Target, a ricin B lectin domain-containing protein from Suillus (possibly a single domain of it): MSDRLPKDGHSCKIRNVFYNTQHADLERGSSAVGTPITGHTDDGSSEGGDNRTFMVSYTGGAEDLVTIINLKSKTYASADTLGMKLEGNGSPVVYQLIESQLSQGEFIIRKQNTNFVWYLDSDWNKTQIRIVSTPAETDKKQYWKFVQQE

Starting design, a 91-residue minibinder: GVELSDDPEDRAELEAQLAQMTPTARAVALRLVEVYQKHEDNPDVDKILNAEFLILVAEYGLTDQDQLQVAAFMSEFVIRAERAARERARQ

A model of the two together, with the target as the first chain:
Amino acid sequence: MSDRLPKDGHSCKIRNVFYNTQHADLERGSSAVGTPITGHTDDGSSEGGDNRTFMVSYTGGAEDLVTIINLKSKTYASADTLGMKLEGNGSPVVYQLIESQLSQGEFIIRKQNTNFVWYLDSDWNKTQIRIVSTPAETDKKQYWKFVQQE
Amino acid sequence: GVELSDDPEDRAELEAQLAQMTPTARAVALRLVEVYQKHEDNPDVDKILNAEFLILVAEYGLTDQDQLQVAAFMSEFVIRAERAARERARQ
């Protein structure tokens, strides 16, 4: 297992590489089904900080297959019905974490057995993270860093 | 006709993608485009699309593969529409 992969069962923030001020954020930390997971700045305060804290769990199949849970809501980082946008809900999605061949420690988060990946299209706060067909390898909006919270 | 984009390059790319889909997936995708365009300014447009998609899956008997084609197309269409909306808002 790569040392740069997120540690199983440890909390992390998930930061976009291209828009590097923006972290995955579950809106208001809500457990309601369909709650958007958006790009949002992280000021480090305890107020709202838990919205951006996730836990990566390895499924045991292959070393790069994970589910991702928001620790405040205890719901999964999952897809909406059409599979276009990232939301919190009770239905786990298995993701494959694919490290960039261009930059160590930067990962594509791809739905298992598909070519759909997490993608952030804007640095405006509350821009919902999208699930898109894999763009060009050099498009950094599809790459994420897992920032361990220790 | 449904107009896919005001930008000729985006329109050509979206039309090319539609042409590669099954006839059933294409019909459903075009219905969802109409729904999106009708509700583009509605903050709940994504919920409206998701609800309509479930109805169309049942109505058209979409296979799993057709559903993936619809999802891929709608993702490309919506992201381009959202980019255009942000561009208009900056002006």

The site comprised a target loop carrying Asp80, Thr81, Leu82, Met84 and Lys85, and an adjoining surface that included Phe116, Tyr119, Asp121, Arg130 and Ile131. Binder helix 3 lay against the loop, while helix 4 reached both regions. All complexes were modelled, so the structures and binding outcomes are predictions rather than measurements. Each mutant was made from, and compared with, the best design so far, called the parent.

## Mutant 1: positions 53 and 75

As a result of phenylalanine 53 to isoleucine and serine 75 to valine, much predicted affinity was lost. In the parent, Phe53 lay against target Thr81 and Leu82, and Ser75 hydrogen-bonded to the backbone of target Ile131. Valine has no hydroxyl for that bond, a possible cause, but the mutant could not be placed reliably on the target.

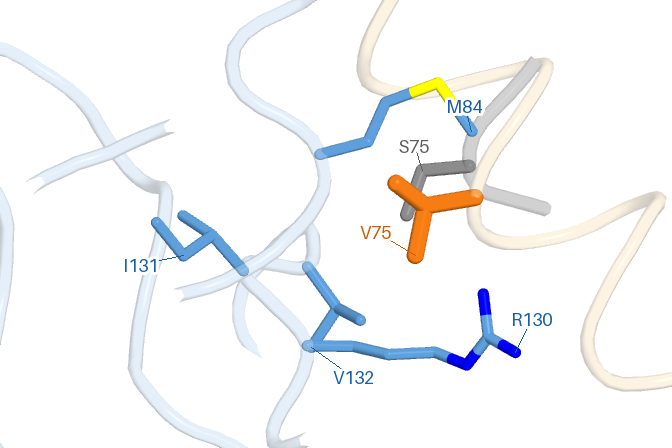
Serine 75 to valine beside target Met84, Arg130 and Ile131, with the old side chain gray, the new one orange and target residues blue. Here and below, any dashes link polar atoms that lie close in one sampled model; a bond that most other predictions lack is treated as absent in the text.

## Mutant 2: positions 75, 79 and 83

With serine 75 to threonine, isoleucine 79 to valine and arginine 83 to methionine in place, the binder was predicted to bind far worse. No dependable complex emerged. Methionine could not keep the salt bridge to target Asp121, and valine offered less surface to target Tyr119 and Arg130. Threonine retained a hydroxyl, though its extra methyl may have crowded the target backbone.

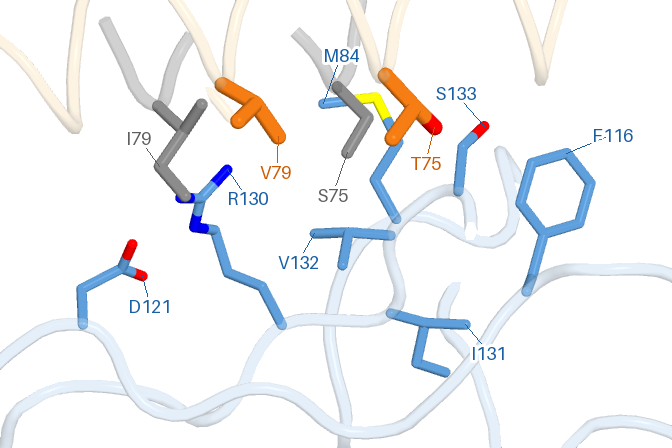
Serine 75 to threonine and isoleucine 79 to valine, with target Asp121, Arg130 and Ile131.

## Mutant 3: positions 54, 72 and 86

The mutant combining leucine 54 to serine, alanine 72 to asparagine and arginine 86 to glutamate was a far weaker predicted binder. Its placement was uncertain. Polar groups replaced side chains that had rested on target Thr81 and Phe116, and glutamate may have repelled target Asp121, the former partner of binder Arg86.

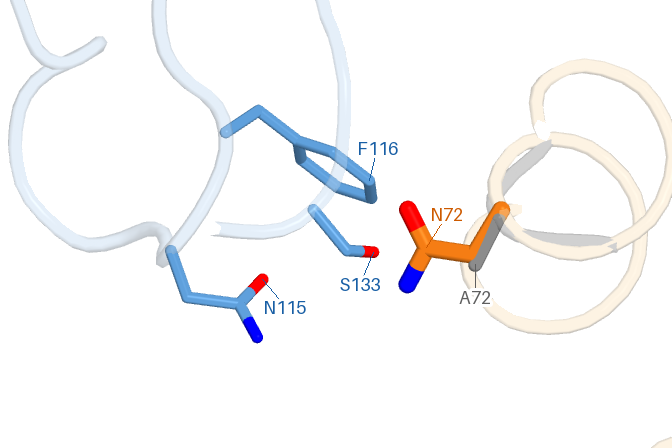
Alanine 72 to asparagine, overlaid on the parent's pose near target Asn115, Phe116 and Ser133.

## Mutant 4: positions 46, 71 and 79

Changing aspartate 46 to histidine, alanine 71 to leucine and isoleucine 79 to arginine cost much of the computed affinity. The binding geometry was unresolved. Binder Asp46 had paired with target Lys85 and binder Ile79 had leaned on target Arg130, so removing an acid and adding a base probably suited these positive residues poorly.

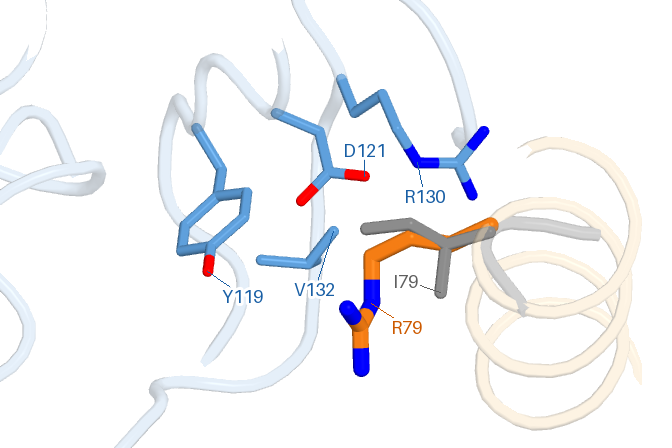
Isoleucine 79 to arginine, overlaid on the parent's pose near target Tyr119, Asp121 and Arg130.

## Mutant 5: positions 53, 68 and 79

With phenylalanine 53 to tyrosine, leucine 68 to glutamine and isoleucine 79 to leucine, the binder was expected to bind better. Its Tyr53 kept an aromatic ring against target Thr81 and Leu82, and position 68 still only grazed target Phe116. Binder Leu79 stayed against target Asp121 and Arg130 but no longer against Tyr119, which gained a hydrogen bond from binder Arg83. Leucine's different branching may have allowed that bond, although no mutation was tested alone. This mutant became the parent.

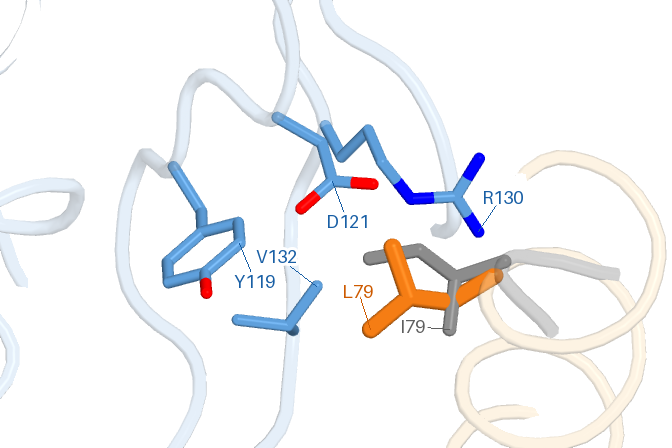
Isoleucine 79 to leucine, with target Tyr119, Asp121 and Arg130.

## Mutant 6: positions 55 and 71

The mutant carrying isoleucine 55 to proline and alanine 71 to glycine was a stronger predicted binder. Position 55 had no lasting target contact before or after, and position 71 remained marginal. Elsewhere, binder Asn50 gained a hydrogen bond to the target Thr81 backbone and contact with target Leu82. Binder Ser75 settled against target Met84, while binder Met74 left target Leu82.

Proline and glycine usually destabilize helices, but here they may have let the helices sit differently. Both were carried forward in the new parent.

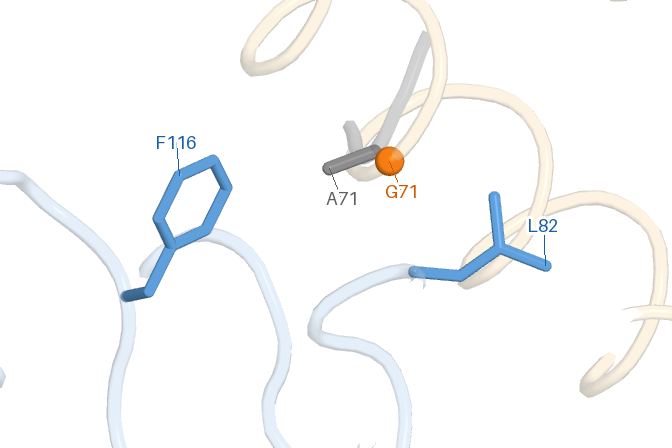
Alanine 71 to glycine, with target Leu82 and Phe116.

## Mutant 7: positions 70 and 79

As a result of valine 70 to glutamine and leucine 79 to lysine, predicted affinity fell sharply. No trustworthy pose was found. Binder Val70 had only brushed target Leu82, whereas binder Leu79 had lain against target Asp121 and Arg130. Lysine might have paired with the aspartate, but repulsion from the arginine perhaps outweighed this.

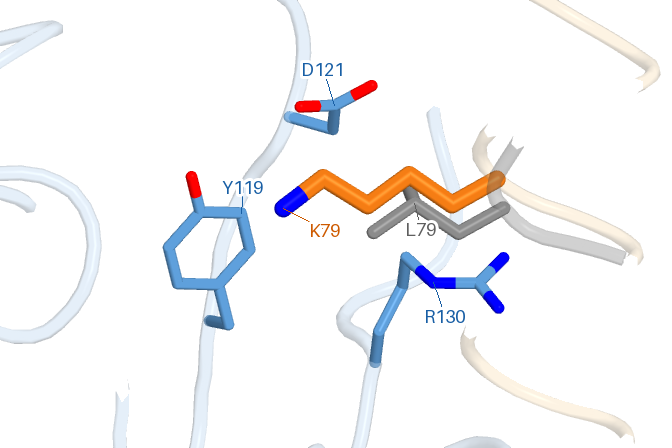
Leucine 79 to lysine, overlaid on the parent's pose near target Tyr119, Asp121 and Arg130.

## Mutant 8: positions 46 and 82

With aspartate 46 to glycine and glutamate 82 to phenylalanine in place, modelled binding was far worse. Both acids had formed salt bridges with target Lys85, and binder Glu82 had also reached target Arg130. Leaving this positive patch without its partners may explain why the mutant had no well-defined position.

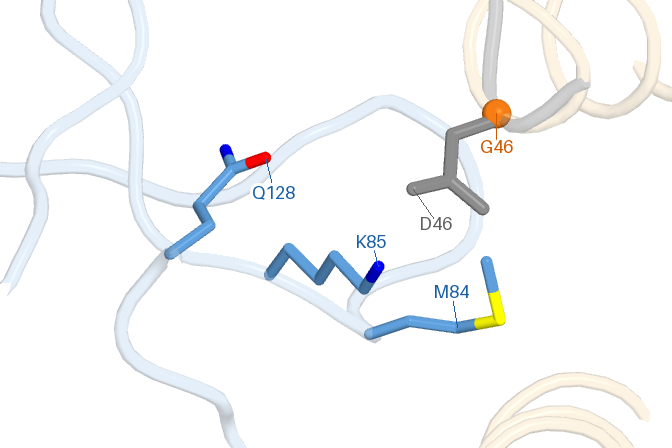
Aspartate 46 to glycine, overlaid on the parent's pose near target Met84, Lys85 and Gln128.

## Mutant 9: positions 53, 75 and 83

Tyrosine 53 to glutamine, serine 75 to leucine and arginine 83 to tyrosine gave a much weaker predicted binder. Its contacts could not be assigned with confidence. The mutations removed the ring against target Thr81 and Leu82, the hydroxyl facing target Ile131 and the charge paired with target Asp121, any of which could have mattered.

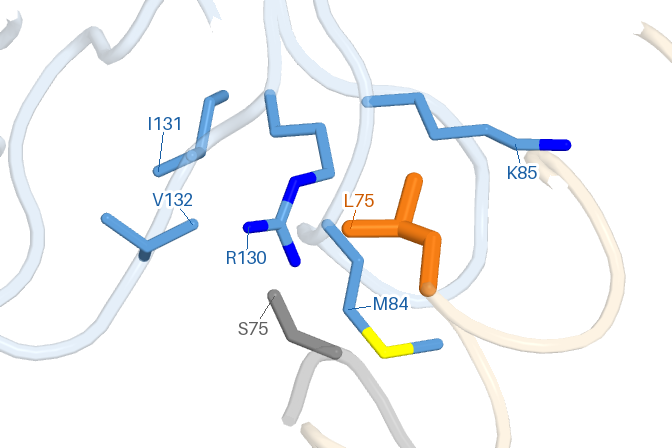
Serine 75 to leucine, with target Met84, Arg130 and Ile131.

## Mutant 10: positions 72 and 74

After alanine 72 to tyrosine and methionine 74 to glycine, much of the computed affinity was lost. The complex was poorly defined. Tyrosine may have been too large where alanine had met target Phe116, while glycine removed the side chain resting on target Met84 and possibly loosened helix 4.

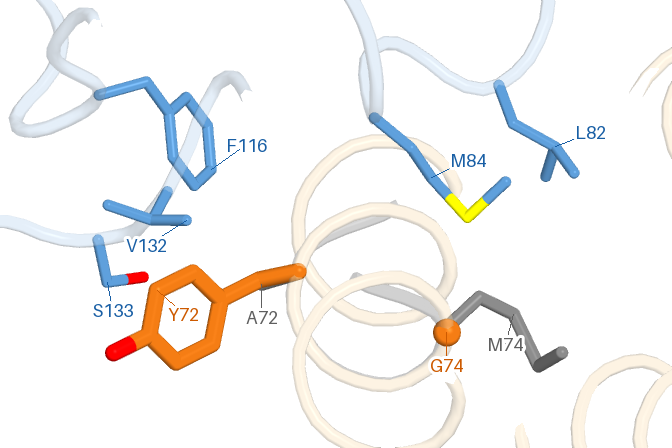
Alanine 72 to tyrosine and methionine 74 to glycine, overlaid on the parent's pose near target Met84 and Phe116.

## Mutant 11: positions 46 and 54

With aspartate 46 to glutamate and leucine 54 to phenylalanine, the binder was predicted to bind much worse. It found no reliable pose, which the parent's contacts did not readily explain. Glutamate kept the charge facing target Lys85, and binder Leu54 had scarcely reached target Thr81. Added length or bulk may have been responsible.

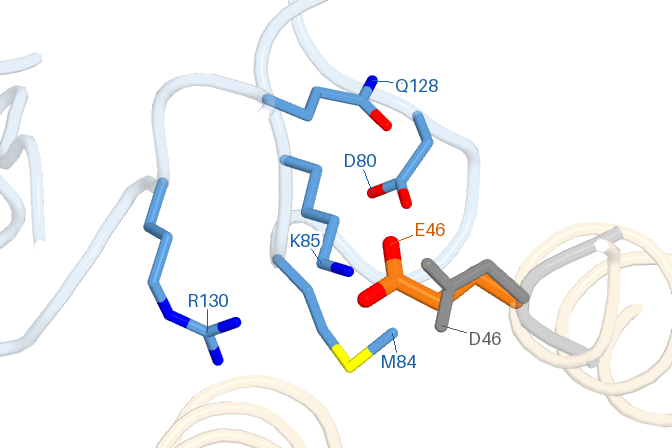
Aspartate 46 to glutamate, overlaid on the parent's pose near target Asp80, Lys85 and Arg130.

## Mutant 12: positions 32 and 50

The mutant with leucine 32 to glycine and asparagine 50 to glycine was computed to be a far weaker binder. Its orientation remained doubtful. Binder Asn50 had hydrogen-bonded to target Asp80 and the backbone of Thr81 and Leu82, a role glycine was unlikely to fill. Binder Leu32 had made little target contact but may have supported the fold.

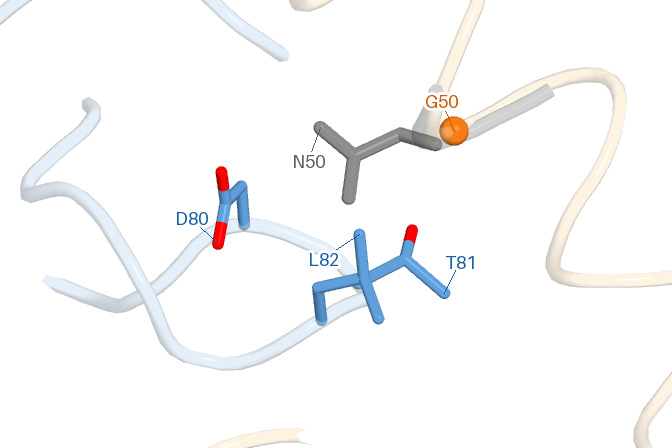
Asparagine 50 to glycine, overlaid on the parent's pose near target Asp80, Thr81 and Leu82.

## Mutant 13: positions 78 and 82

Valine 78 to isoleucine and glutamate 82 to lysine brought a large loss of predicted affinity. No convincing complex resulted. Reversing the charge opposite target Lys85 and Arg130 probably turned attraction into repulsion, though extra bulk at position 78, against target Met84, could also have contributed.

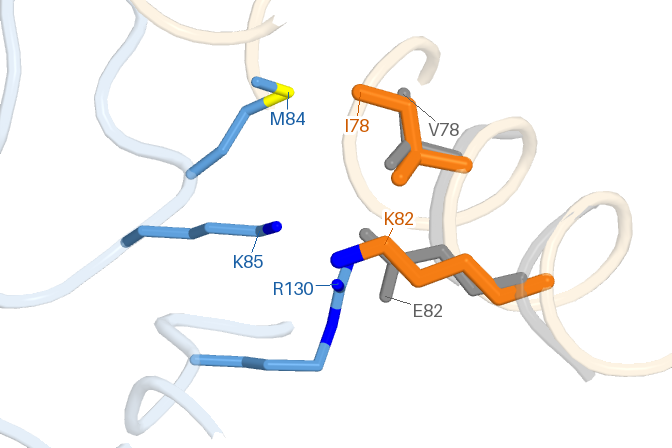
Glutamate 82 to lysine and valine 78 to isoleucine, overlaid on the parent's pose near target Met84, Lys85 and Arg130.

## Mutant 14: positions 46, 54 and 75

With aspartate 46 to histidine, leucine 54 to asparagine and serine 75 to aspartate in place, expected binding was far worse. The mutant could not be positioned with confidence. It lacked an acid that had paired with target Lys85, and a charged aspartate at 75, unlike serine, could not donate a hydrogen bond to the target Ile131 backbone.

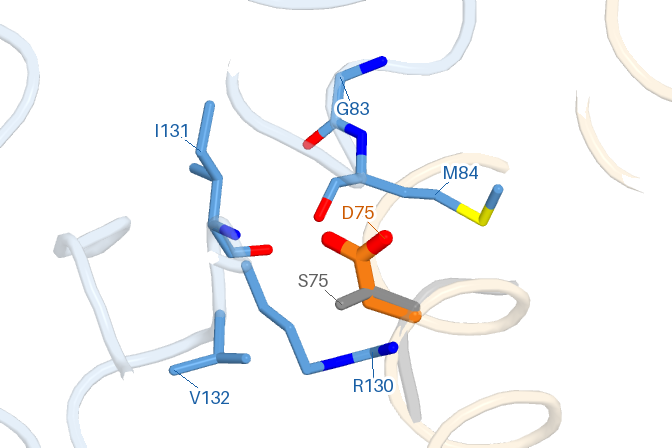
Serine 75 to aspartate, with target Met84, Arg130 and Ile131.

## Mutant 15: positions 50, 71 and 79

Asparagine 50 to serine, glycine 71 to alanine and leucine 79 to isoleucine made a far weaker predicted binder. Its Ser50 still touched target Thr81 but made none of asparagine's hydrogen bonds, probably for lack of reach. Its Ala71 stayed peripheral, and its Ile79 kept leucine's partners. Binder Gln68 gained contact with target Phe116, but binder Tyr53 and Arg83 lost their packing against target Thr81 and Asp121, respectively, and binder Ser75 lost its bond to target Ile131.

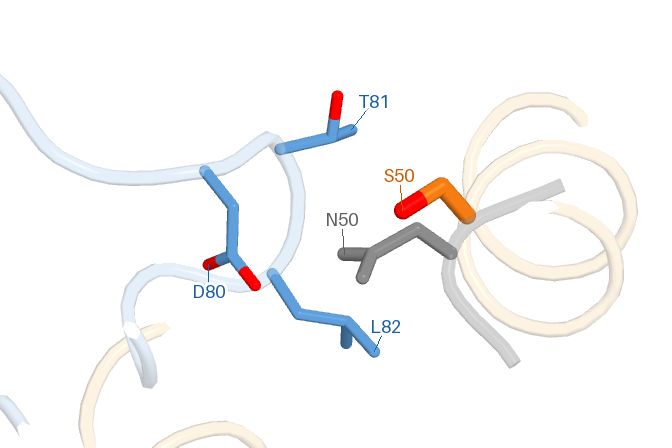
Asparagine 50 to serine, with target Asp80, Thr81 and Leu82.

## Mutant 16: positions 75 and 86

As a result of serine 75 to tyrosine and arginine 86 to phenylalanine, modelled affinity dropped steeply. The binding mode was unclear. Tyrosine was probably too large for serine's place by target Met84, Arg130 and Ile131, and phenylalanine had no charge to offer target Asp121.

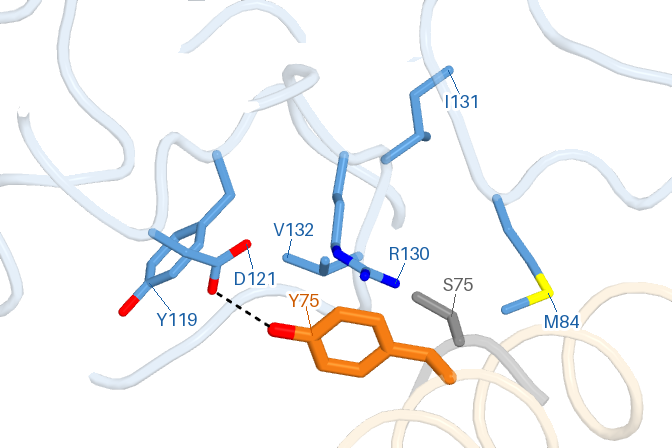
Serine 75 to tyrosine, with target Met84, Arg130 and Ile131.

## Mutant 17: positions 50 and 71

With asparagine 50 to serine and glycine 71 to alanine, the binder was predicted to bind worse. Position 50 again lost its hydrogen bonds to the target loop, and binder Ser75 left target Met84. New packing of binder Ala71 against target Phe116, and of binder Leu32 and Met74 against target Leu82, apparently did not compensate. The loss was milder than in mutant 15, which differed only by Ile79, suggesting that leucine suited that position better.

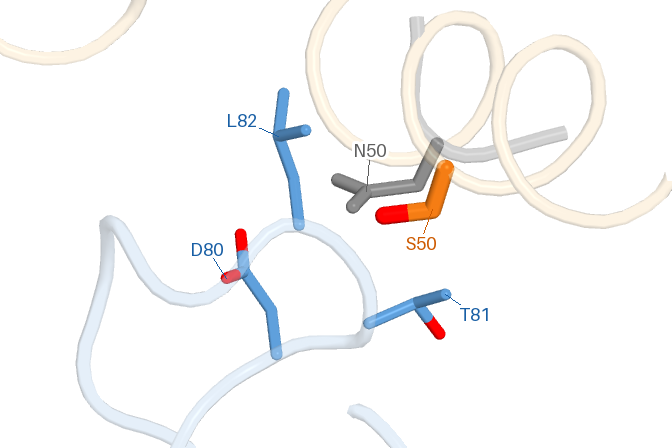
Asparagine 50 to serine, beside target Asp80, Thr81 and Leu82.

## Mutant 18: positions 82 and 86

The mutant carrying glutamate 82 to glutamine and arginine 86 to phenylalanine was a much weaker predicted binder. Its Gln82 only skimmed target Lys85 and its Phe86 made no lasting contact, so the salt bridges from these positions were gone. Binder Asp46 no longer packed against target Lys85, and binder Ser75 lost its hydrogen bonds to target Arg130 and Ile131. The original charges may together have held helix 4 in place.

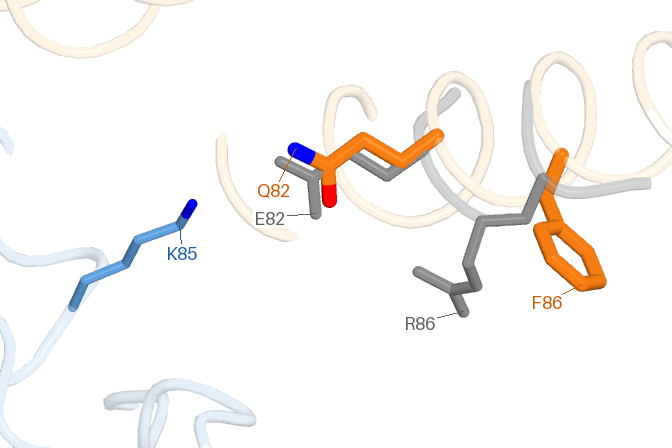
Arginine 86 to phenylalanine and glutamate 82 to glutamine, with target Lys85 and the parent overlaid on the mutant's pose.

## Overall design and target preferences

The best design was mutant 6, predicted to bind far better than the start. It carried phenylalanine 53 to tyrosine, isoleucine 55 to proline, leucine 68 to glutamine, alanine 71 to glycine and isoleucine 79 to leucine.

Final sequence: GVELSDDPEDRAELEAQLAQMTPTARAVALRLVEVYQKHEDNPDVDKILNAEYLPLVAEYGLTDQDQQQVGAFMSEFVLRAERAARERARQ

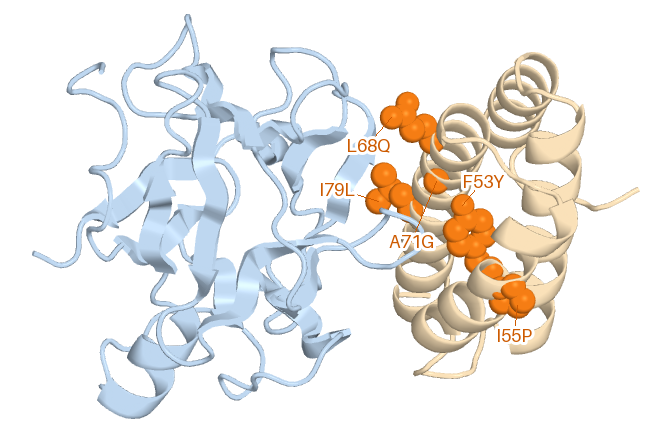
The whole final complex, with the target pale blue, the binder pale orange and side chains that differ from the start as orange spheres.

Because mutations came in groups, preferences at single positions were inferred. On binder helix 3, the predictions favored a short acid at 46 for target Lys85, asparagine at 50 to hydrogen-bond with the target loop, and an aromatic ring at 53 against target Thr81 and Leu82.

On helix 4, they favored a small residue at 72 beside target Phe116, nonpolar side chains at 74 and 78 against target Met84, serine at 75 for the target Ile131 backbone, and leucine at 79. Matching charges completed the interface, with glutamate at 82 for target Lys85 and Arg130, and arginines at 83 and 86 for target Asp121. Binder Pro55 and Gly71 were favored as a pair, apparently through indirect effects.

The predictions disfavored designs that shortened binder Asn50, put anything larger than serine at 75, placed a positive charge at 79, or removed or reversed the salt-bridging charges.